A phenylalanine set between two glycines marks a surface loop of the target, the folate-pathway enzyme 2-amino-4-hydroxy-6-hydroxymethyldihydropteridine pyrophosphokinase from Bacteroidota. All structures and binding changes here are computed, not measured.

Target: MEQVYLGLGSNLGDRSANLEEAISQITTEVGELISSSSVMETPAWGFLGPPFFNKVIKIKTKLNPIELLQSLKGIEKKMGRLTKTKVEDGKPVYADRLIDIDILIYGFHEIESEELTIPHPAMLQRDFVMIPLREIVDEETWEWINRTQ

Starting minibinder: GLTPEERTVLDYSIQLDEGAPGPREYLEQMREEGADLSDEEFEEYEAEMEAWRAEMDRPLKKYPKKIEKYKKKLQ

Computed backbone of the complex, before any changes:
């Protein structure tokens, strides 16, 4: 079991509901939720669009880094769809919306490949990652990322 | 200082000056990267983002001096 920190972001539709749905799918398919930061609202980076809600979560997973990446990309693809409102048990069910999920930290492993760089290469320069990460990161992990980055 | 709404307009104005791609270009990139968007979903997302841009353009055109003043403070 490895402890992993994930960055979550959403800027369309009901942004809070999108973050909650992503966490629900992560806990179903990927691993146990250990902690979750406050939400931080930030401007969109690199395009003209609505602001993001951003959050960092800590999970515990049995997935190796590549399996984790594949599972998270699957969640992003599924949530990238607008689905018509369904009616289940007489109540409307709203579809998942666009979500970004980044792997920030995977245990104390440094990984650099074509598909995956961990720790995430830009996180130290991004307040929308570092501020929520600081809320939940343990001291050992915090010292490790500051020493290696 | 700036209200949260004014800060959003300021951030939009900065990204506009920097030549950030618009909603359509962004959505096309997401689809290329694997987002499973139907044509209908793409158009609905684009419309939502363009409606948001219209809401940003109005105060930007109405209060350009205030926005420009705060942009210079950030430089």
């Amino acid at each position: 079991m490895e402890q992993v920190y994930l960055g979550l972001g959403s800027n369309l539709g009901d942004r809070s509901a999108n973050l909650e749905e992503a966490i629900s799918q992560i806990t179903t398919e990927v691993g146990e939720l250990i902690s979750s930061s406050s939400v931080m609202e930030t401007p969109a980076w690199g395009f003209l669009g609505p602001p993001f809600f951003n959050k960092v979560i800590k999970i515990k997973t049995k997935l190796n880094p590549i399996e984790l990446l594949q599972s998270l990309k699957g969640i992003e693809k599924k949530m990238g769809r607008l689905t018509k409102t369904k009616v289940e048990d007489g109540k409307p069910v709203y579809a998942d919306r666009l979500i970004d999920i980044d792997i920030l930290i995977y245990g104390f492993h440094e990984i650099e490949s074509e598909e995956l760089t961990i720790p995430h290469p830009a996180m130290l320069q991004r307040d929308f990652v570092m501020i929520p990460l600081r809320e939940i990161v343990d001291e050992e992990t915090w010292e490790w990322i500051n020493r290696t980055q | 200082g700036l209200t949260p709404e004014e800060r959003t307009v300021l951030d939009y104005s900065i990204q506009l000056d920097e030549g950030a791609p618009g909603p359509r270009e962004y959505l096309e990139q997401m689809r290329e990267e694997g987002a499973d968007l139907s044509d209908e979903e793409f158009e609905e997302y684009e419309a939502e983002m363009e409606a948001w841009r219209a809401e940003m353009d109005r105060p930007l055109k109405k209060y350009p001096k205030k926005i420009e003043k705060y942009k210079k403070k950030l430089q």

Each mutant is made from the current lead and compared with it. Residues belong to the binder unless marked as the target's.

## Mutant 1

Problem: What does p.Leu37Phe/p.Glu44Asp do to the starting design?

Solution: Predicted binding is greatly improved, making this the current lead. In helix 3, Asp44 meets target Leu82, whereas Glu44 had no steady partner. Loop residue 37 loses its faint touch on target Arg81, but Asp36 gains a salt bridge to target Lys77, and Tyr45 reaches target Gly80. The region may settle more snugly, though neither mutation is isolated.

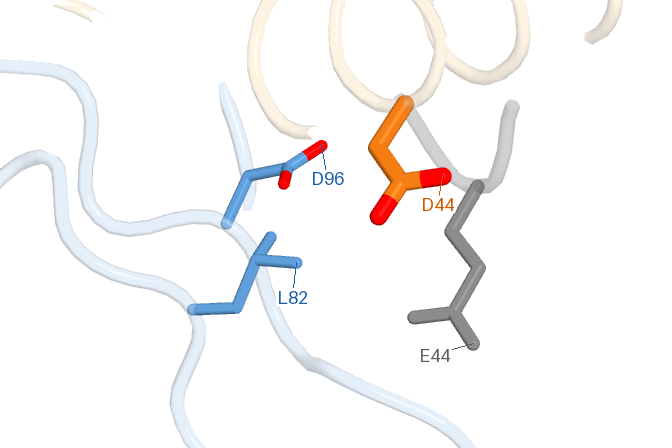
p.Glu44Asp near target Leu82 and Asp96, with the old side chain gray, the new orange and target residues blue. Throughout, dashed lines are the polar contacts of just the one model drawn; some don't hold up in repeat predictions, and the text doesn't count them.

## Mutant 2

Problem: How does p.Asp44Met/p.Trp52Ser/p.Arg53Tyr fare?

Solution: It is predicted to bind far worse, with no reliable pose. In the lead's helix 3, Trp52 covers target Gly49, Pro50 and Pro51, while Arg53 lies against target Leu48. Serine probably cannot replace that broad ring.

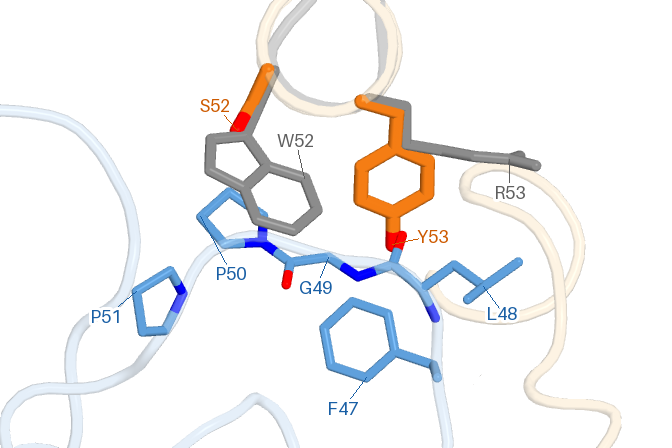
p.Trp52Ser/p.Arg53Tyr overlaid on the earlier pose, beside target Phe47 to Pro51.

## Mutant 3

Problem: What follows from p.Ala35Ile/p.Phe42Ile?

Solution: Predicted binding is reduced. Loop residue Ile35 gains contact with target Glu76, and position 42, in helix 3, has no steady partner before or after. These contacts leave the decline unexplained.

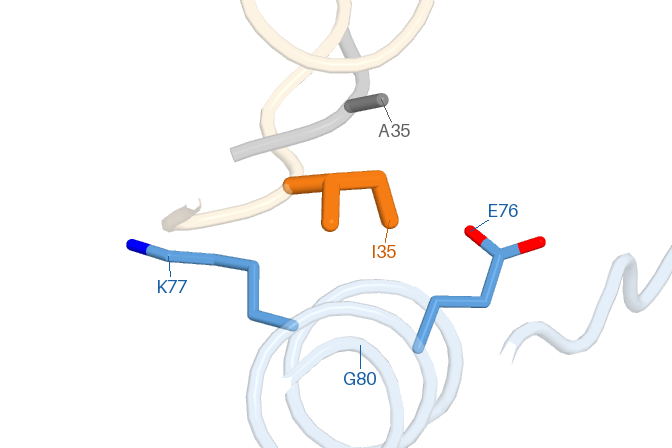
p.Ala35Ile near target Glu76, Lys77 and Gly80.

## Mutant 4

Problem: What is the effect of p.Thr8Ile/p.Glu48Met?

Solution: The mutant is predicted to bind worse. In helix 3, Met48 keeps contact with target Leu12 and removes a like charge near target Asp96, but forfeits glutamate's hydrogen bond to the target Gly13 backbone. That loss may matter, as may Ile8 in helix 1, though it stays off the interface.

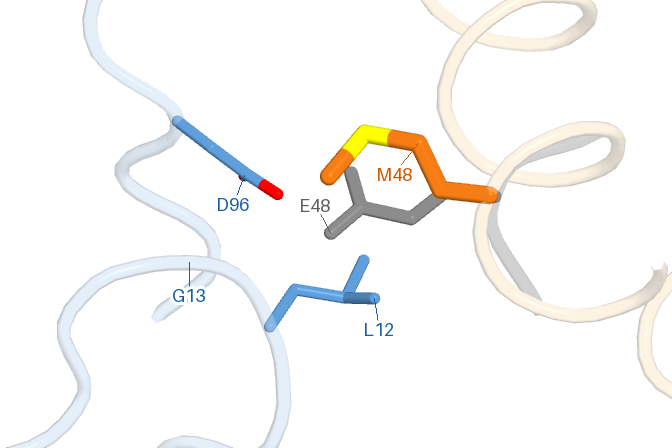
p.Glu48Met near target Leu12, Gly13 and Asp96.

## Mutant 5

Problem: Where does p.Gly22His/p.Asp44Ser/p.Arg53Asp leave binding?

Solution: Predicted binding falls steeply, and the placement is uncertain. In the lead, loop residue Gly22 grazes target Leu48, Arg53 rests on it, and Asp44 meets target Leu82. Histidine may crowd the loop, while short aspartate would cover leucine poorly.

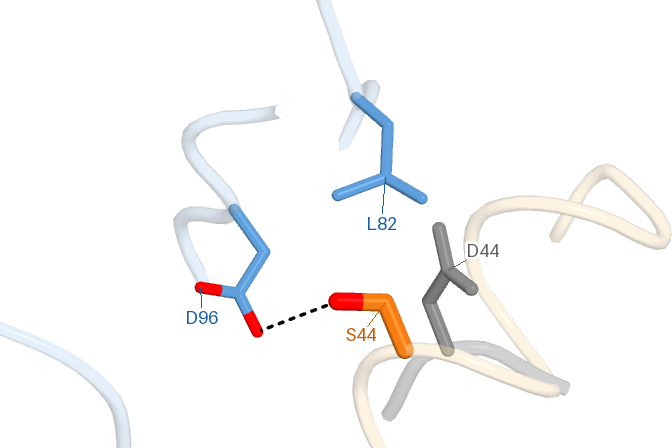
p.Asp44Ser near target Leu82 and Asp96.

## Mutant 6

Problem: How does p.Glu33Gln/p.Asp36Glu compare?

Solution: It is predicted to bind much worse. Glu36 preserves the salt bridge to target Lys77, but residue 33, in helix 2, no longer brushes target Lys73, and Tyr45 stops packing against target Gly80. Such small shifts hardly explain so large a drop.

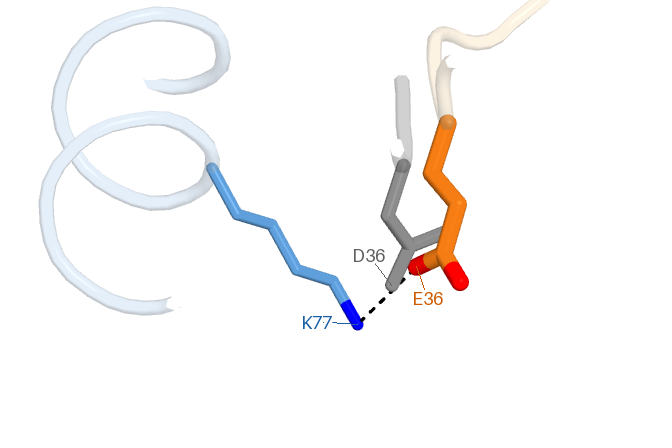
p.Asp36Glu beside target Lys77.

## Mutant 7

Problem: What happens with p.Gln15Ala/p.Glu43Asp?

Solution: Predicted binding is sharply reduced, and no dependable pose emerges. The lead's Gln15, in helix 1, hydrogen-bonds to the backbone of target Ala44 and Gly46, which alanine's methyl cannot do. Glu43 has no steady partner, but aspartate could weaken helix 3.

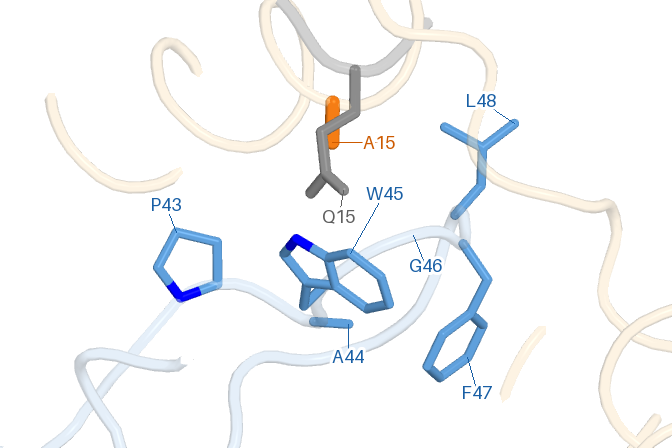
p.Gln15Ala overlaid on the earlier pose, beside target Pro43 to Leu48.

## Mutant 8

Problem: What comes of p.Pro21Tyr/p.Glu41Met/p.Trp52Phe?

Solution: The prediction is for far worse binding. Loop residue Tyr21 keeps proline's backbone hydrogen bond to target Leu48, and Phe52 keeps tryptophan's partners. Met41, in helix 3, lies along target Gly80 to Leu82 but cannot make glutamate's hydrogen bond to the target Leu82 backbone. The Asp36 salt bridge moves from target Lys77 to Arg81, and Tyr45 loses its hydrogen bond to target Gly80, suggesting a disturbed fit.

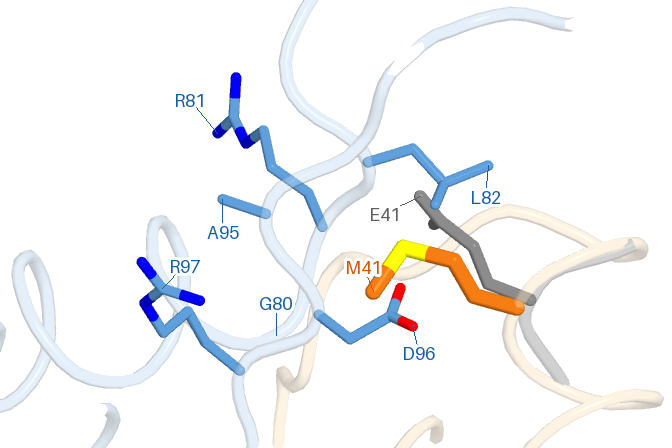
p.Glu41Met near target Gly80, Arg81 and Leu82, with the old binder overlaid on the new pose.

## Mutant 9

Problem: How does binding respond to p.Pro21Lys/p.Tyr45Arg?

Solution: Predicted binding is greatly reduced. Arg45, in helix 3, forms a salt bridge with target Asp96 but leaves target Leu98, and Met49 loses target Pro50. Lys21 retains the backbone bond to target Leu48. Proline's rigidity or tyrosine's ring may be worth more than the added charge pair.

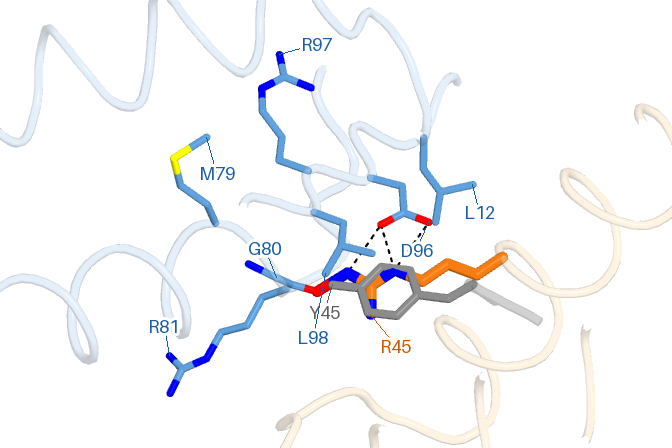
p.Tyr45Arg among target Leu12, Gly80, Asp96 and Leu98.

## Mutant 10

Problem: What does p.Glu25Ala/p.Ala35Ile/p.Asp44Glu bring?

Solution: Predicted binding is improved, and this becomes the current lead. Ile35 again meets target Glu76, and the restored Glu44 touches target Leu82 despite nearing the like-charged target Asp96. Ala25 has no steady partner but may stabilize helix 2, where Tyr26 now reaches target Phe52 and the Glu33 backbone bonds to target Lys73. Meanwhile, Glu48 loses its bond to target Gly13.

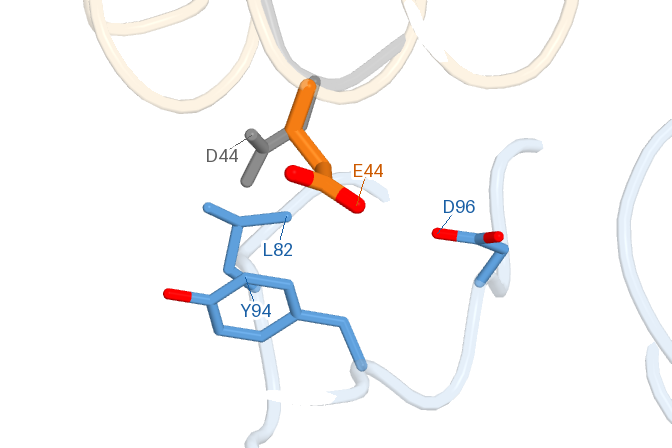
p.Asp44Glu near target Leu82, Tyr94 and Asp96.

## Mutant 11

Problem: What is the result of p.Gln15Ser/p.Glu41Asp?

Solution: Predicted binding is essentially unchanged, so the lead stays. Asp41 preserves the hydrogen bond to the target Leu82 backbone. Ser15 gives up glutamine's bonds to target Ala44, Gly46 and Phe47 and only skims target Leu48. Those bonds therefore seem dispensable in this combination.

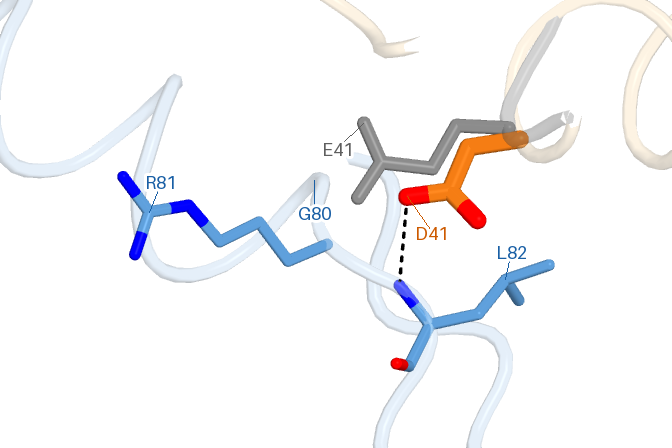
p.Glu41Asp beside target Gly80, Arg81 and Leu82.

## Mutant 12

Problem: How does p.Pro21Phe/p.Glu41Tyr/p.Glu48Asn perform?

Solution: It is predicted to bind far worse and cannot be placed reliably. The mutations remove the proline against target Phe47, the carboxylate bonded to target Leu82 and the glutamate against target Leu12. The bulky rings may not fit, but the cause is unresolved.

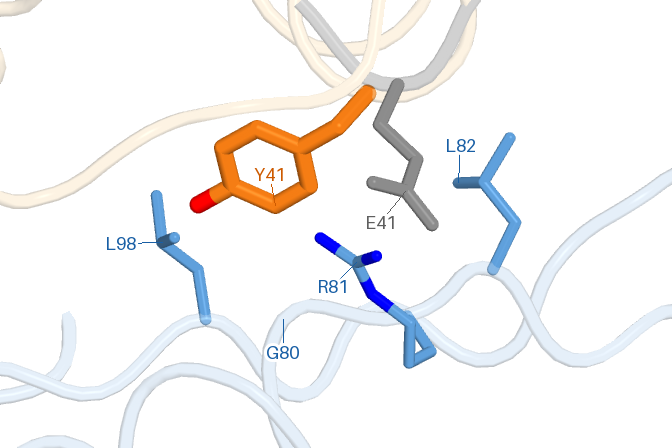
p.Glu41Tyr overlaid on the earlier pose, near target Gly80 to Leu82 and Leu98.

## Mutant 13

Problem: What does p.Gln15Glu/p.Glu44Gln do?

Solution: Predicted binding is heavily reduced, with no trustworthy pose. Gln44 would remove a like charge near target Asp96. Glu15, however, would put a negative charge by the backbone carbonyls of target Ala44 to Phe47, plausibly worse than leaving them unpartnered.

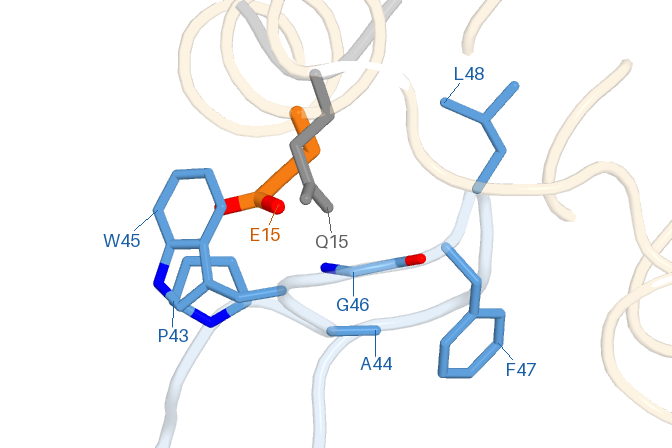
p.Gln15Glu overlaid on the earlier pose, beside target Pro43 to Leu48.

## Mutant 14

Problem: How does p.Asp11Glu/p.Gln15Asn turn out?

Solution: Worse binding is predicted. In helix 1, Glu11 still rests on target Pro43. The shorter Asn15 bonds only to target Ala44 and loses target Trp45. Since serine was tolerated with fewer contacts, lost reach alone is an incomplete explanation.

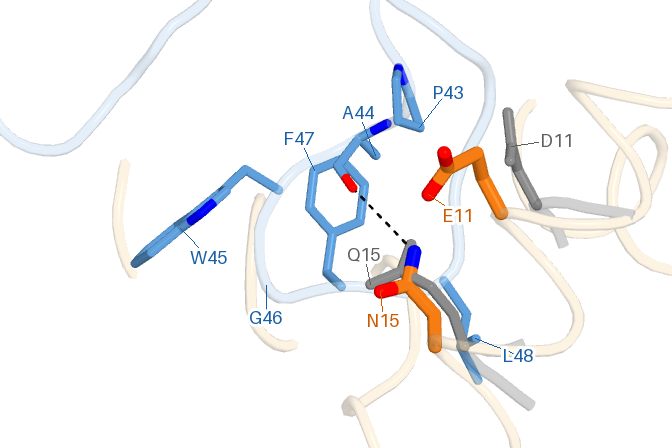
p.Asp11Glu/p.Gln15Asn beside target Pro43 to Leu48.

## Mutant 15

Problem: What effect has p.Phe42Ile/p.Glu48Met?

Solution: This mutant is predicted to bind better and becomes the current lead. Uncharged Met48 packs against target Leu12 and Asp96, while Ile42 stays off the interface. Met30 gains target Asp100, and Phe37 gains target Gly80. Both mutations appeared in unsuccessful mutants, so context matters: with the bond to target Gly13 already gone, removing the charge at 48 may now cost little.

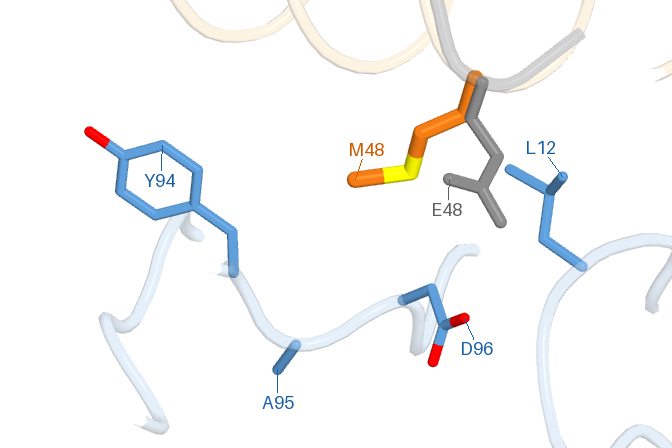
p.Glu48Met near target Leu12, Tyr94 and Asp96.

## Mutant 16

Problem: What follows p.Met30Tyr/p.Tyr45Arg/p.Trp52Gln?

Solution: Predicted binding drops greatly. Tyr30, in helix 2, trades contact with target Asp100 for a hydrogen bond to the target Ile99 backbone. Arg45 keeps tyrosine's partners and pairs with target Asp96. Gln52 holds target Pro50 but loses target Gly49 and Pro51, so the new polar bonds may not repay the lost aromatic surface.

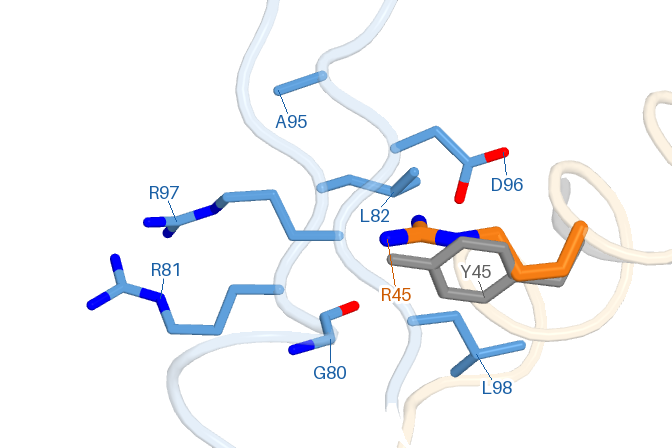
p.Tyr45Arg near target Gly80, Asp96 and Leu98.

## Mutant 17

Problem: How does p.Gly22Asp/p.Tyr45Arg/p.Arg53Glu fare?

Solution: It is predicted to bind much worse, and its pose is doubtful. The lead's Tyr45 nestles among target Leu12, Gly80 and Leu98, while Gly22 and Arg53 flank target Leu48. Charged replacements probably suit these nonpolar surroundings poorly, especially acids beside target Leu48.

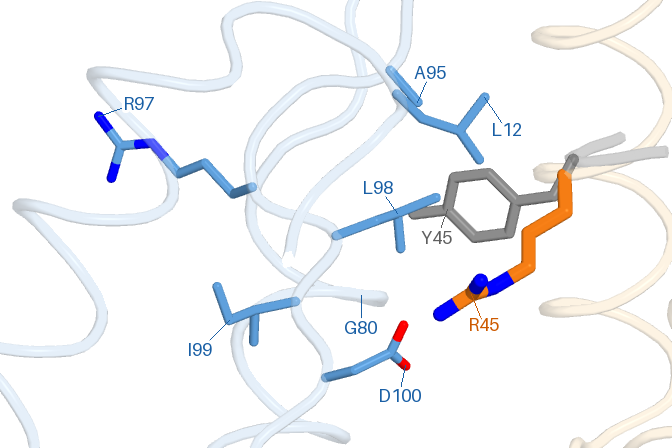
p.Tyr45Arg near target Leu12, Gly80 and Leu98.

## What the target wants

Mutant 15 is the best overall, with a confidently modelled interface and far better predicted binding than the start. It carries p.Glu25Ala/p.Ala35Ile/p.Leu37Phe/p.Phe42Ile/p.Glu48Met.

Final sequence: GLTPEERTVLDYSIQLDEGAPGPRAYLEQMREEGIDFSDEEIEEYEAMMEAWRAEMDRPLKKYPKKIEKYKKKLQ

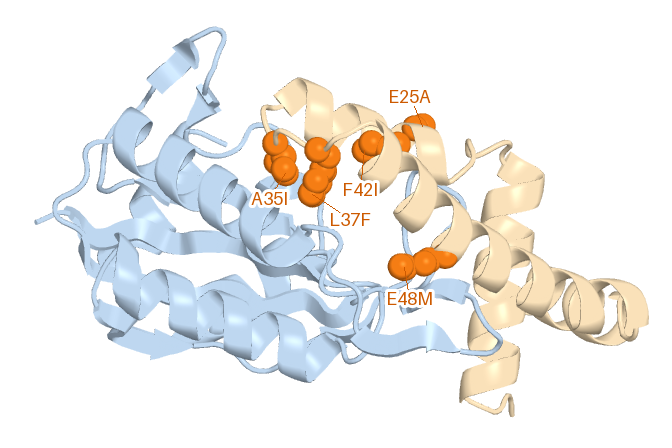
The final complex, with the target pale blue, the binder pale orange and side chains differing from the start as orange spheres.

The predictions favor largely nonpolar cover for the target loop from Phe47 to Pro51, supplied by Tyr12, Pro21, Tyr26, Met49, Trp52 and the long stem of Arg53. Around target Leu12, Gly80 and Leu98, they favor rings at 37 and 45 and, in the right background, methionine at 48, with Ile35 against the neighboring target helix. Polar contacts suit exposed target backbone: glutamine at 15, where serine can be tolerated, and an acid at 41 facing target Leu82.

Although every mutation was tested alongside others, the predictions argue against replacing Pro21, Gly22 or Arg53, shrinking Trp52, placing an acid at 15, putting a bulky uncharged residue at 41, or trading Tyr45 for arginine to gain a salt bridge.